# Minibinder design against an oyster EF-hand protein

A methionine, flexible and nonpolar, sat at the hub of this site, touched by two of the starting binder's three helices. It belongs to an EF-hand domain-containing protein from Ostreidae, the oysters, and the partner was a 68-residue minibinder. Every structure and binding outcome here came from computation, not experiment.

Target sequence: MSLNIEKQQEAEEVFRDLDRDGNGFIDESELATALRRVGLNPSLKEIQSMIGEVDSDGNRKLDFDEFLRYVKHTYKDPDEIRCNLTEAFKVFDANKDGFISREELKAVLTKMGEKLSEKEFDEMVRVADSNGDGRIDYEEYVNMMCQSTE

Starting binder: SMSPDEQAQQALAEAVLLMEIYLYPNTDDEEIKRRTEERLTPEYQERRRQRQKEGFQELKEEFKEARQ

A model of the two together, with the target as the first chain:
């Protein structure tokens, strides 16, 4: 499965942005930032393993080709990601109406994520509740999240 | 192998992370970097994992009652 052109361009921009001294390499901390900005969620162990595989001289840095290879290797089919996320929301949708309320989304984010400011939460809900009826069609919301990096 | 609940918890945790990342376009680059670096530490990962385990069970009860 190949990485699309827009994702490759995004990865190049992120890498260039983090390579502040322009030497063509990023370190372990910069790698983690870069991977999360392109929509990946590596563990610290995965990052350390990847650097250990390519870092024969112990400097613990990656060039762009190594970074892009990891992105391509871990890229998942958007349809598979969409299905997994939709099934997660279905655990909570006992009446199977395909919706969650604004309050339910807030509860999920509060209990499972970082505290958001009210402004940040309102922005997220504004995007997710496209018709403004106070109910979020979670399949549409998941589709939007899975396509946000195209 | 994970149980169905563990699979759902993991998928929801990933969904929450994607939703948080979606907000990054409205947050400056230094804040995004700070949040990312904090999230790498083993101490943060353990706290987040424990919070998500507890939060998932609370959400199940809350949604079950709300949707009866």

That methionine is the target's Met112. All edits were made on the binder, each time starting from the best design so far, called the baseline.

## Helices 1 and 3

Binding with A13Q, Y22N and G55K was predicted to worsen sharply. Binder Tyr22 had rested on target Val127 and Ser148, while Ala13 and Gly55 only grazed the target near Met112. The design had no reliable pose, so the lost ring could not be separated from the two bulkier side chains as a cause.

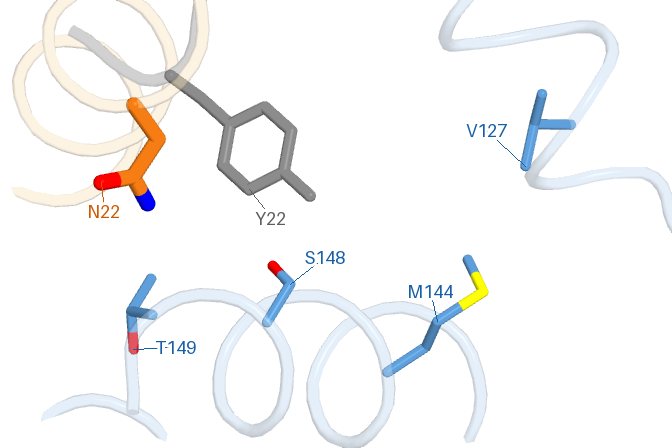
Y22N near target Val127, Met144 and Ser148, with the old side chain gray, the new one orange and target residues blue. These views use one predicted model apiece and draw its polar contacts as dashes; the text follows the consensus of the predictions, so the two can differ.

When L59T was modeled, the complex was stabilized, and this design became the baseline. Leu59, on binder helix 3, had touched target Phe92, Ala107, Val108, Lys111 and Met112. The smaller, polar threonine kept Phe92 and hydrogen-bonded to Lys111. Binder helix 1 also gained contacts with target Leu85, Ala88 and Phe89 while losing others, so the benefit may have come partly from reseating.

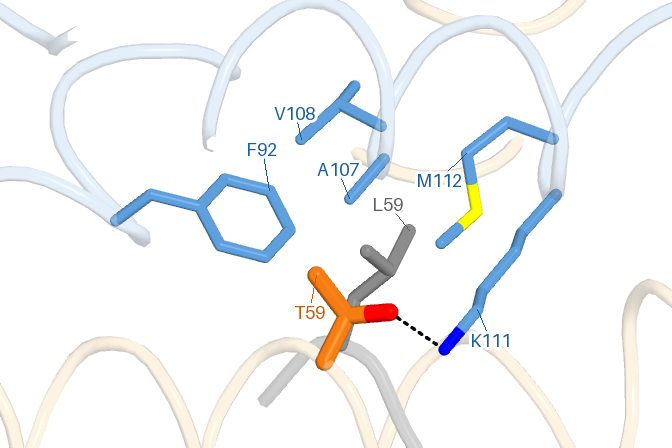
L59T among target Phe92, Ala107, Val108, Lys111 and Met112.

The interface with L17F was predicted to be far worse than the baseline's. Leu17, on binder helix 1, had lain against target Asn41, Ser43 and Glu114, with a backbone hydrogen bond to Asn41. No dependable pose emerged, perhaps because the ring did not fit this particular arrangement.

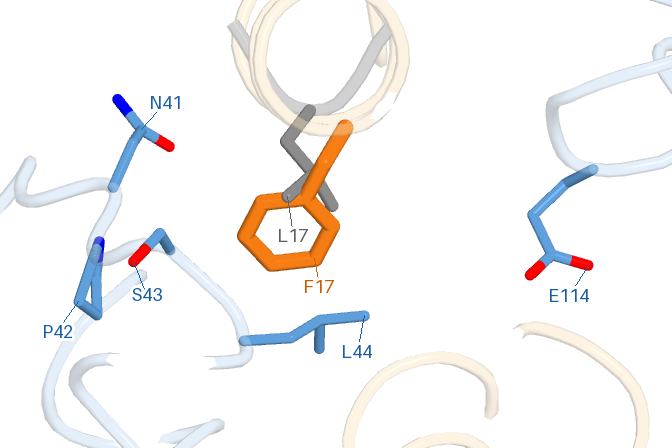
L17F beside target Asn41, Ser43 and Glu114.

## The binder's tail

Predicted binding with R67F fell steeply. Binder Arg67 had formed salt bridges with target Asp93, Asp97 and Glu104, and hydrogen bonds to Asn95 and the backbone of Phe92 and Phe99. Phenylalanine can supply neither, and the model found no settled pose. This baseline apparently relied on that polar anchor.

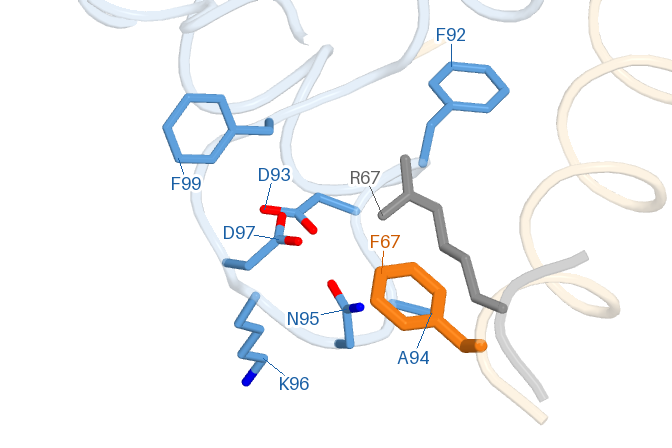
R67F, laid onto the earlier design's pose, near target Phe92, Asp93, Asn95 and Asp97.

With F63L, the modeled complex was strongly destabilized, again without a trustworthy pose. Binder Phe63 had covered target Phe92, Glu104 and Val108. Leucine is also hydrophobic, but it probably lacked the breadth to span this patch.

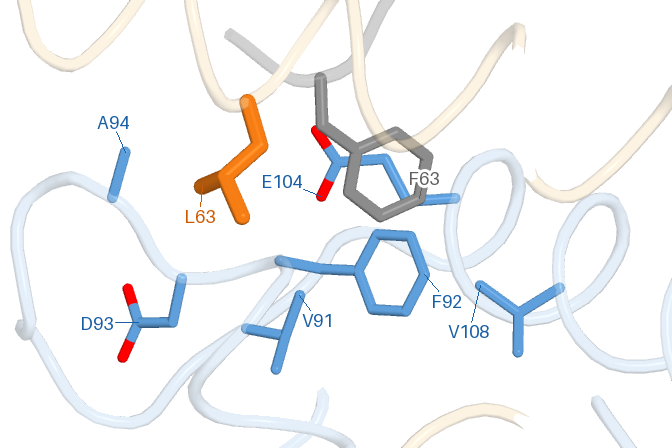
F63L, laid onto the earlier design's pose, near target Phe92, Glu104 and Val108.

## Helix 1 and the charged rim

For Q9R, L17F and P25K together, the predicted interface was better than the baseline's, and all three were carried forward. The pose shifted, and binder Phe17 settled against target Arg36, Gly39, Leu40 and Asn41. Binder Lys25 formed a salt bridge with target Glu10, despite nearby Lys7, where proline had made no lasting contact. Arg9, like the glutamine before it, only brushed target Met112. Since L17F had lost on its own, the ring seemingly needed the new pose.

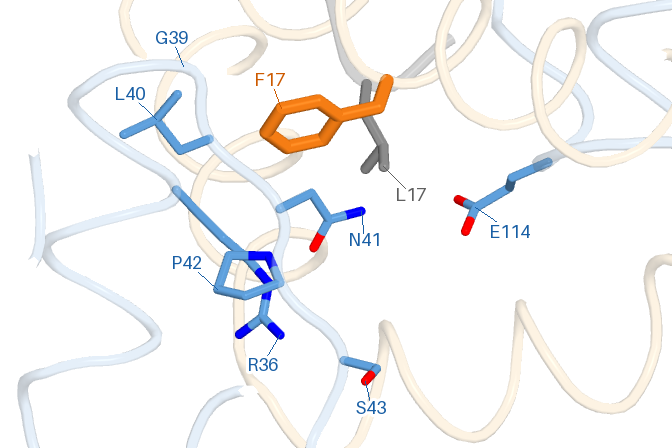
L17F with target Arg36, Gly39, Leu40 and Asn41.

Binding with Y24L, R39H and K60M was expected to worsen greatly. Arg39, on binder helix 2, had salt-bridged target Glu114 and Glu120, whereas the shorter, mostly neutral histidine merely touched Glu114. Binder Leu24 lost tyrosine's faint contact with target Arg37, and Met60 added target Val91 to the Phe92 that lysine had touched. Losing charge beside two acids was a plausible cause, though not an isolated one.

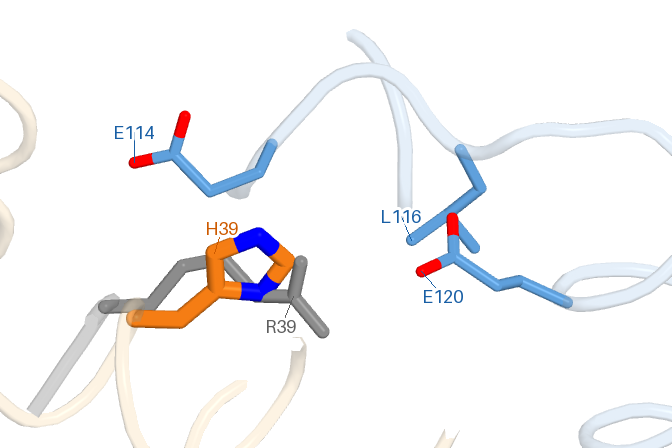
R39H near target Glu114, Leu116 and Glu120.

When L12I, V16M and D29Q were modeled, the complex was heavily destabilized and had no reliable pose. Binder Leu12 and Val16 had shared target Val108 and Met112, and binder Asp29 had paired with target Lys119. Different branching or extra length may have spoiled the hydrophobic fit, but the charge pair was removed at the same time.

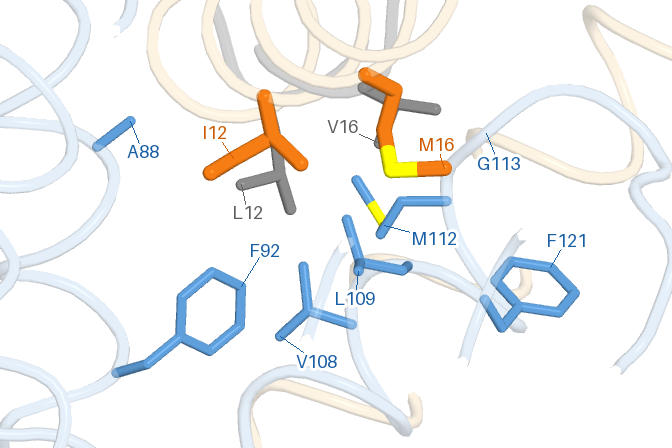
L12I and V16M against target Phe92, Val108, Leu109 and Met112.

The interface with E20N, I32E and R48M was computed to be much poorer than the baseline's. Binder Glu32 still touched target Lys119 and Glu120, as isoleucine had, but brought a negative charge close to Glu120 and Glu123. That repulsion may have outweighed a new hydrogen bond from binder Asn20 to target Glu114. Binder Met48 kept arginine's contact with target Gly113.

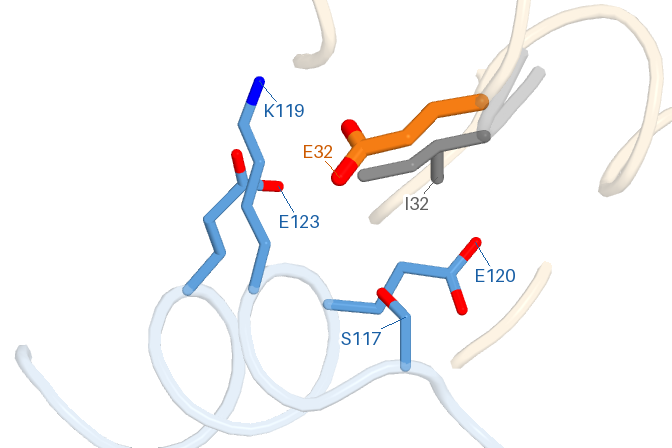
I32E beside target Lys119, Glu120 and Glu123.

## The hydrophobic face and its edges

Predicted binding with T36I, T59L and R67F improved, making this design the baseline. Restored binder Leu59 again reached target Ala107, Lys111 and Met112 as well as Phe92 and Val108. Binder Phe67 exchanged arginine's polar network for packing on target Val91 and Phe92, while Ile36 only skimmed target Glu120. R67F alone had lost earlier, and threonine had once beaten leucine at position 59, so both preferences appeared to depend on context.

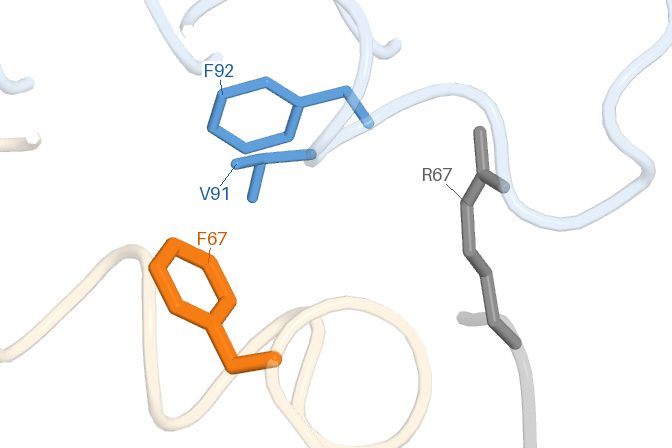
R67F at target Val91 and Phe92, with the old binder laid onto the new pose.

Modeling A11T, L23F and Y24F gave a less stable complex. Binder Phe23 kept target Glu123 and Met124 but lost leucine's contact with Val127. Binder Thr11 added target Asn84 to alanine's Ala88, and Phe24 made no lasting contact. Neighboring binder Asn26 and Thr27 lost hydrogen bonds, suggesting that the end of helix 1 had been disturbed.

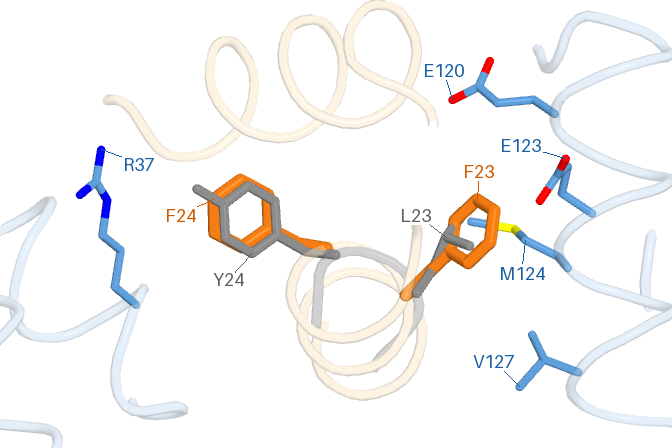
L23F and Y24F near target Arg37, Glu123, Met124 and Val127.

For F56P, the predicted interface was worse than the baseline's. Binder Phe56 had leaned on target Met112, while proline scarcely reached Lys111. Proline also lacks the backbone NH that a helix needs, so lost packing and strain in helix 3 could both have contributed.

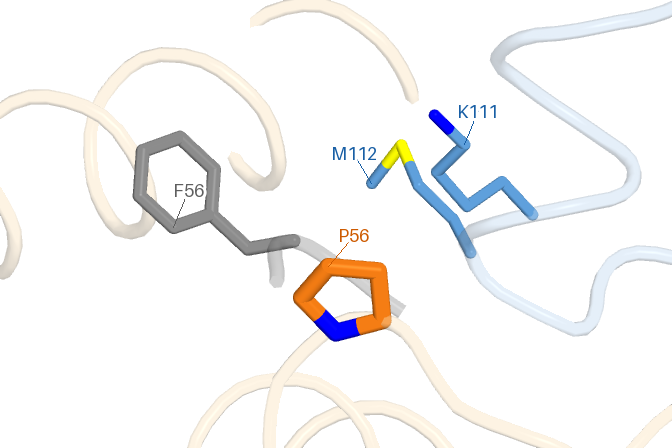
F56P beside target Lys111 and Met112.

Binding with L23V, N26V and Q45L was predicted to drop sharply. Of leucine's target partners, Glu123, Met124 and Val127, the shorter binder Val23 kept only Met124. Binder Val26 lost asparagine's backbone hydrogen bond to target Arg126, and Leu45 lost glutamine's hydrogen bond to target Asn41. Each edit gave something up, so none could be singled out.

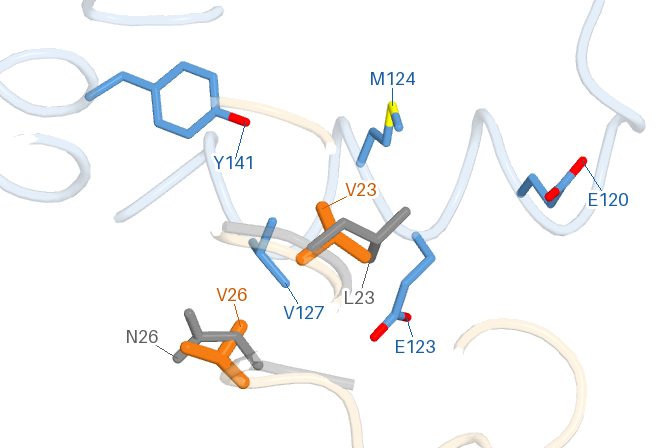
L23V and N26V near target Glu123, Met124 and Val127.

When R9H, L18A and Y44F were modeled, the complex was stabilized, and this design took over as the baseline. Binder His9 packed against target Met112, which arginine had only grazed. Ala18 kept leucine's contact with target Leu85, and Phe44 stayed on target Glu114 without tyrosine's hydrogen bond. Elsewhere, binder Leu12 regained target Val108, and binder Glu37 and Arg51 formed salt bridges with target Arg37 and Glu114. The gain may have reflected a better overall fit.

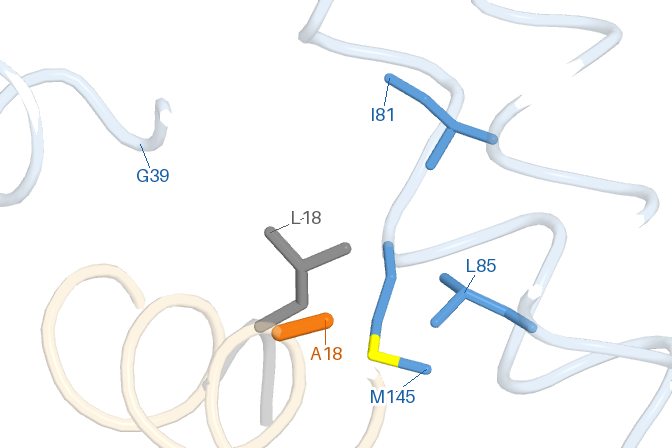
L18A near target Gly39, Ile81, Leu85 and Met145.

The interface with L23N, R48N and F63L was predicted to fall far below the baseline's. Binder Asn23 put a polar amide against target Met124 and Val127, and Asn48 reduced a salt bridge with target Glu114 to a hydrogen bond. Binder Leu63 touched target Val91 in place of Phe92, Glu104 and Ala107. F63L had already lost by itself, making it a likely contributor.

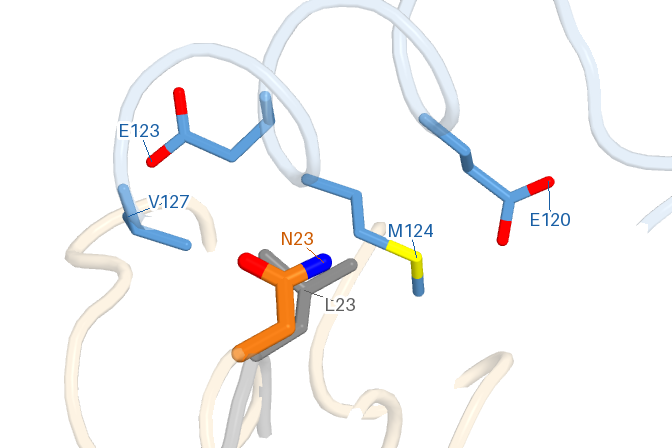
L23N near target Glu123, Met124 and Val127.

## The methionine pocket and its surroundings

Expected binding with M19L, P42K and A66W worsened greatly. Binder Met19 had reached into a pocket of target Phe89, Leu105, Leu109, Tyr141 and Met145. Leucine kept Phe89 and Tyr141 but traded the others for Phe92 and Met124, possibly because a branched chain could not follow the same path. Binder Lys42 made no lasting contact, and Trp66 lay on target Ser49, away from the Val91 that alanine had brushed.

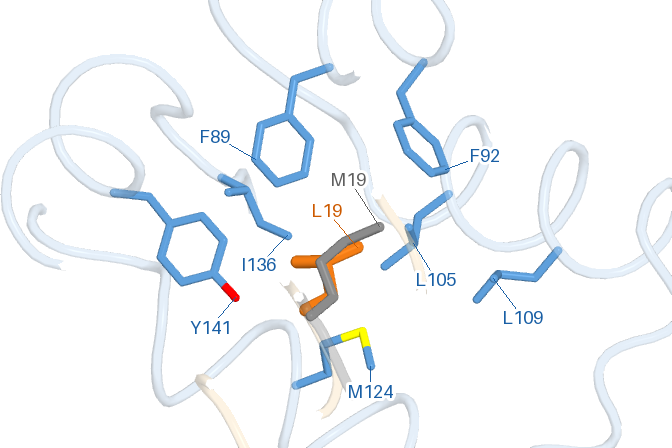
M19L among target Phe89, Leu105, Leu109 and Tyr141.

With A11F, F56Y and E58P, the modeled complex was strongly destabilized. Binder Phe11 added target Asn84 and Glu87 to Ala88, but Tyr56 lost its hold on target Met112 and Pro58 gave up glutamate's salt bridge with target Lys111. Proline may have distorted helix 3, and the added bulk on helix 1 evidently did not compensate.

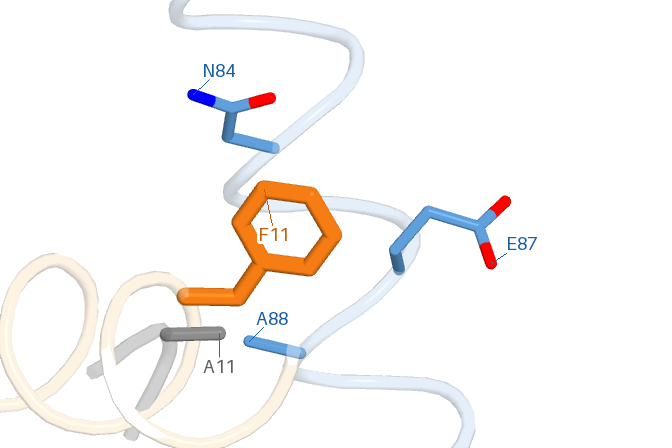
A11F beside target Asn84, Glu87 and Ala88.

For M19T, Q45S and F63L, the computed interface was worse than the baseline's. Binder Thr19 hydrogen-bonded to target Tyr141 and touched Leu109 and Met124, but missed methionine's Phe89, Leu105 and Met145. Binder Ser45 hydrogen-bonded to target Arg36, where glutamine had packed, and Leu63 retained only target Phe92. The new polar bonds apparently did not repay the lost packing.

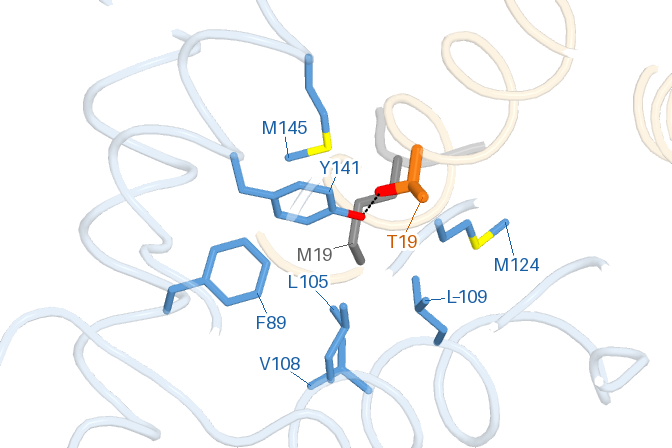
M19T among target Phe89, Leu105, Tyr141 and Met145.

## What the target favors

The best design was the baseline established by R9H, L18A and Y44F. It differed from the start by Q9H, L17F, L18A, P25K, T36I, Y44F and R67F, and its predicted binding was far better, with a confidently modeled interface.

Final binder: SMSPDEQAHQALAEAVFAMEIYLYKNTDDEEIKRRIEERLTPEFQERRRQRQKEGFQELKEEFKEAFQ

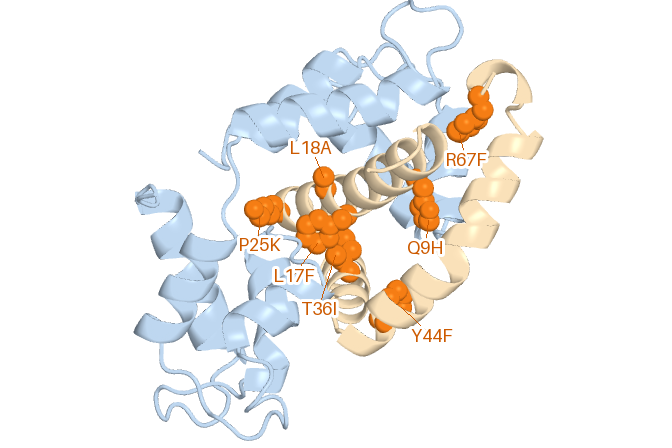
The whole final complex, with the target pale blue, the binder pale orange and side chains that differ from the start as orange spheres.

The predictions favored a hydrophobic core built on helix 1. Binder Leu12 and Val16 covered target Val108 and Met112, the long, flexible Met19 filled the pocket by target Phe89 and Tyr141, and Tyr22 and Leu23 lay against target Val127. Most of this evidence came from combined edits. Single edits supported phenylalanine at binder position 56, on target Met112, and at 63, on target Phe92.

Around the rim, the models favored complementary charge: binder Arg35, Arg39, Arg48 and Arg51 toward target Glu114 and Glu120, Lys25 toward target Glu10, and binder Asp29 and Glu58 toward target Lys119 and Lys111. Binder Phe17, Leu59 and Phe67 suited the final design, but their value appeared to depend on the pose and accompanying edits.

The predictions argued against proline in the contacting stretch of helix 3, an acid at binder position 32, shorter side chains at 19 or 63, and changes to the size or polarity of Leu23.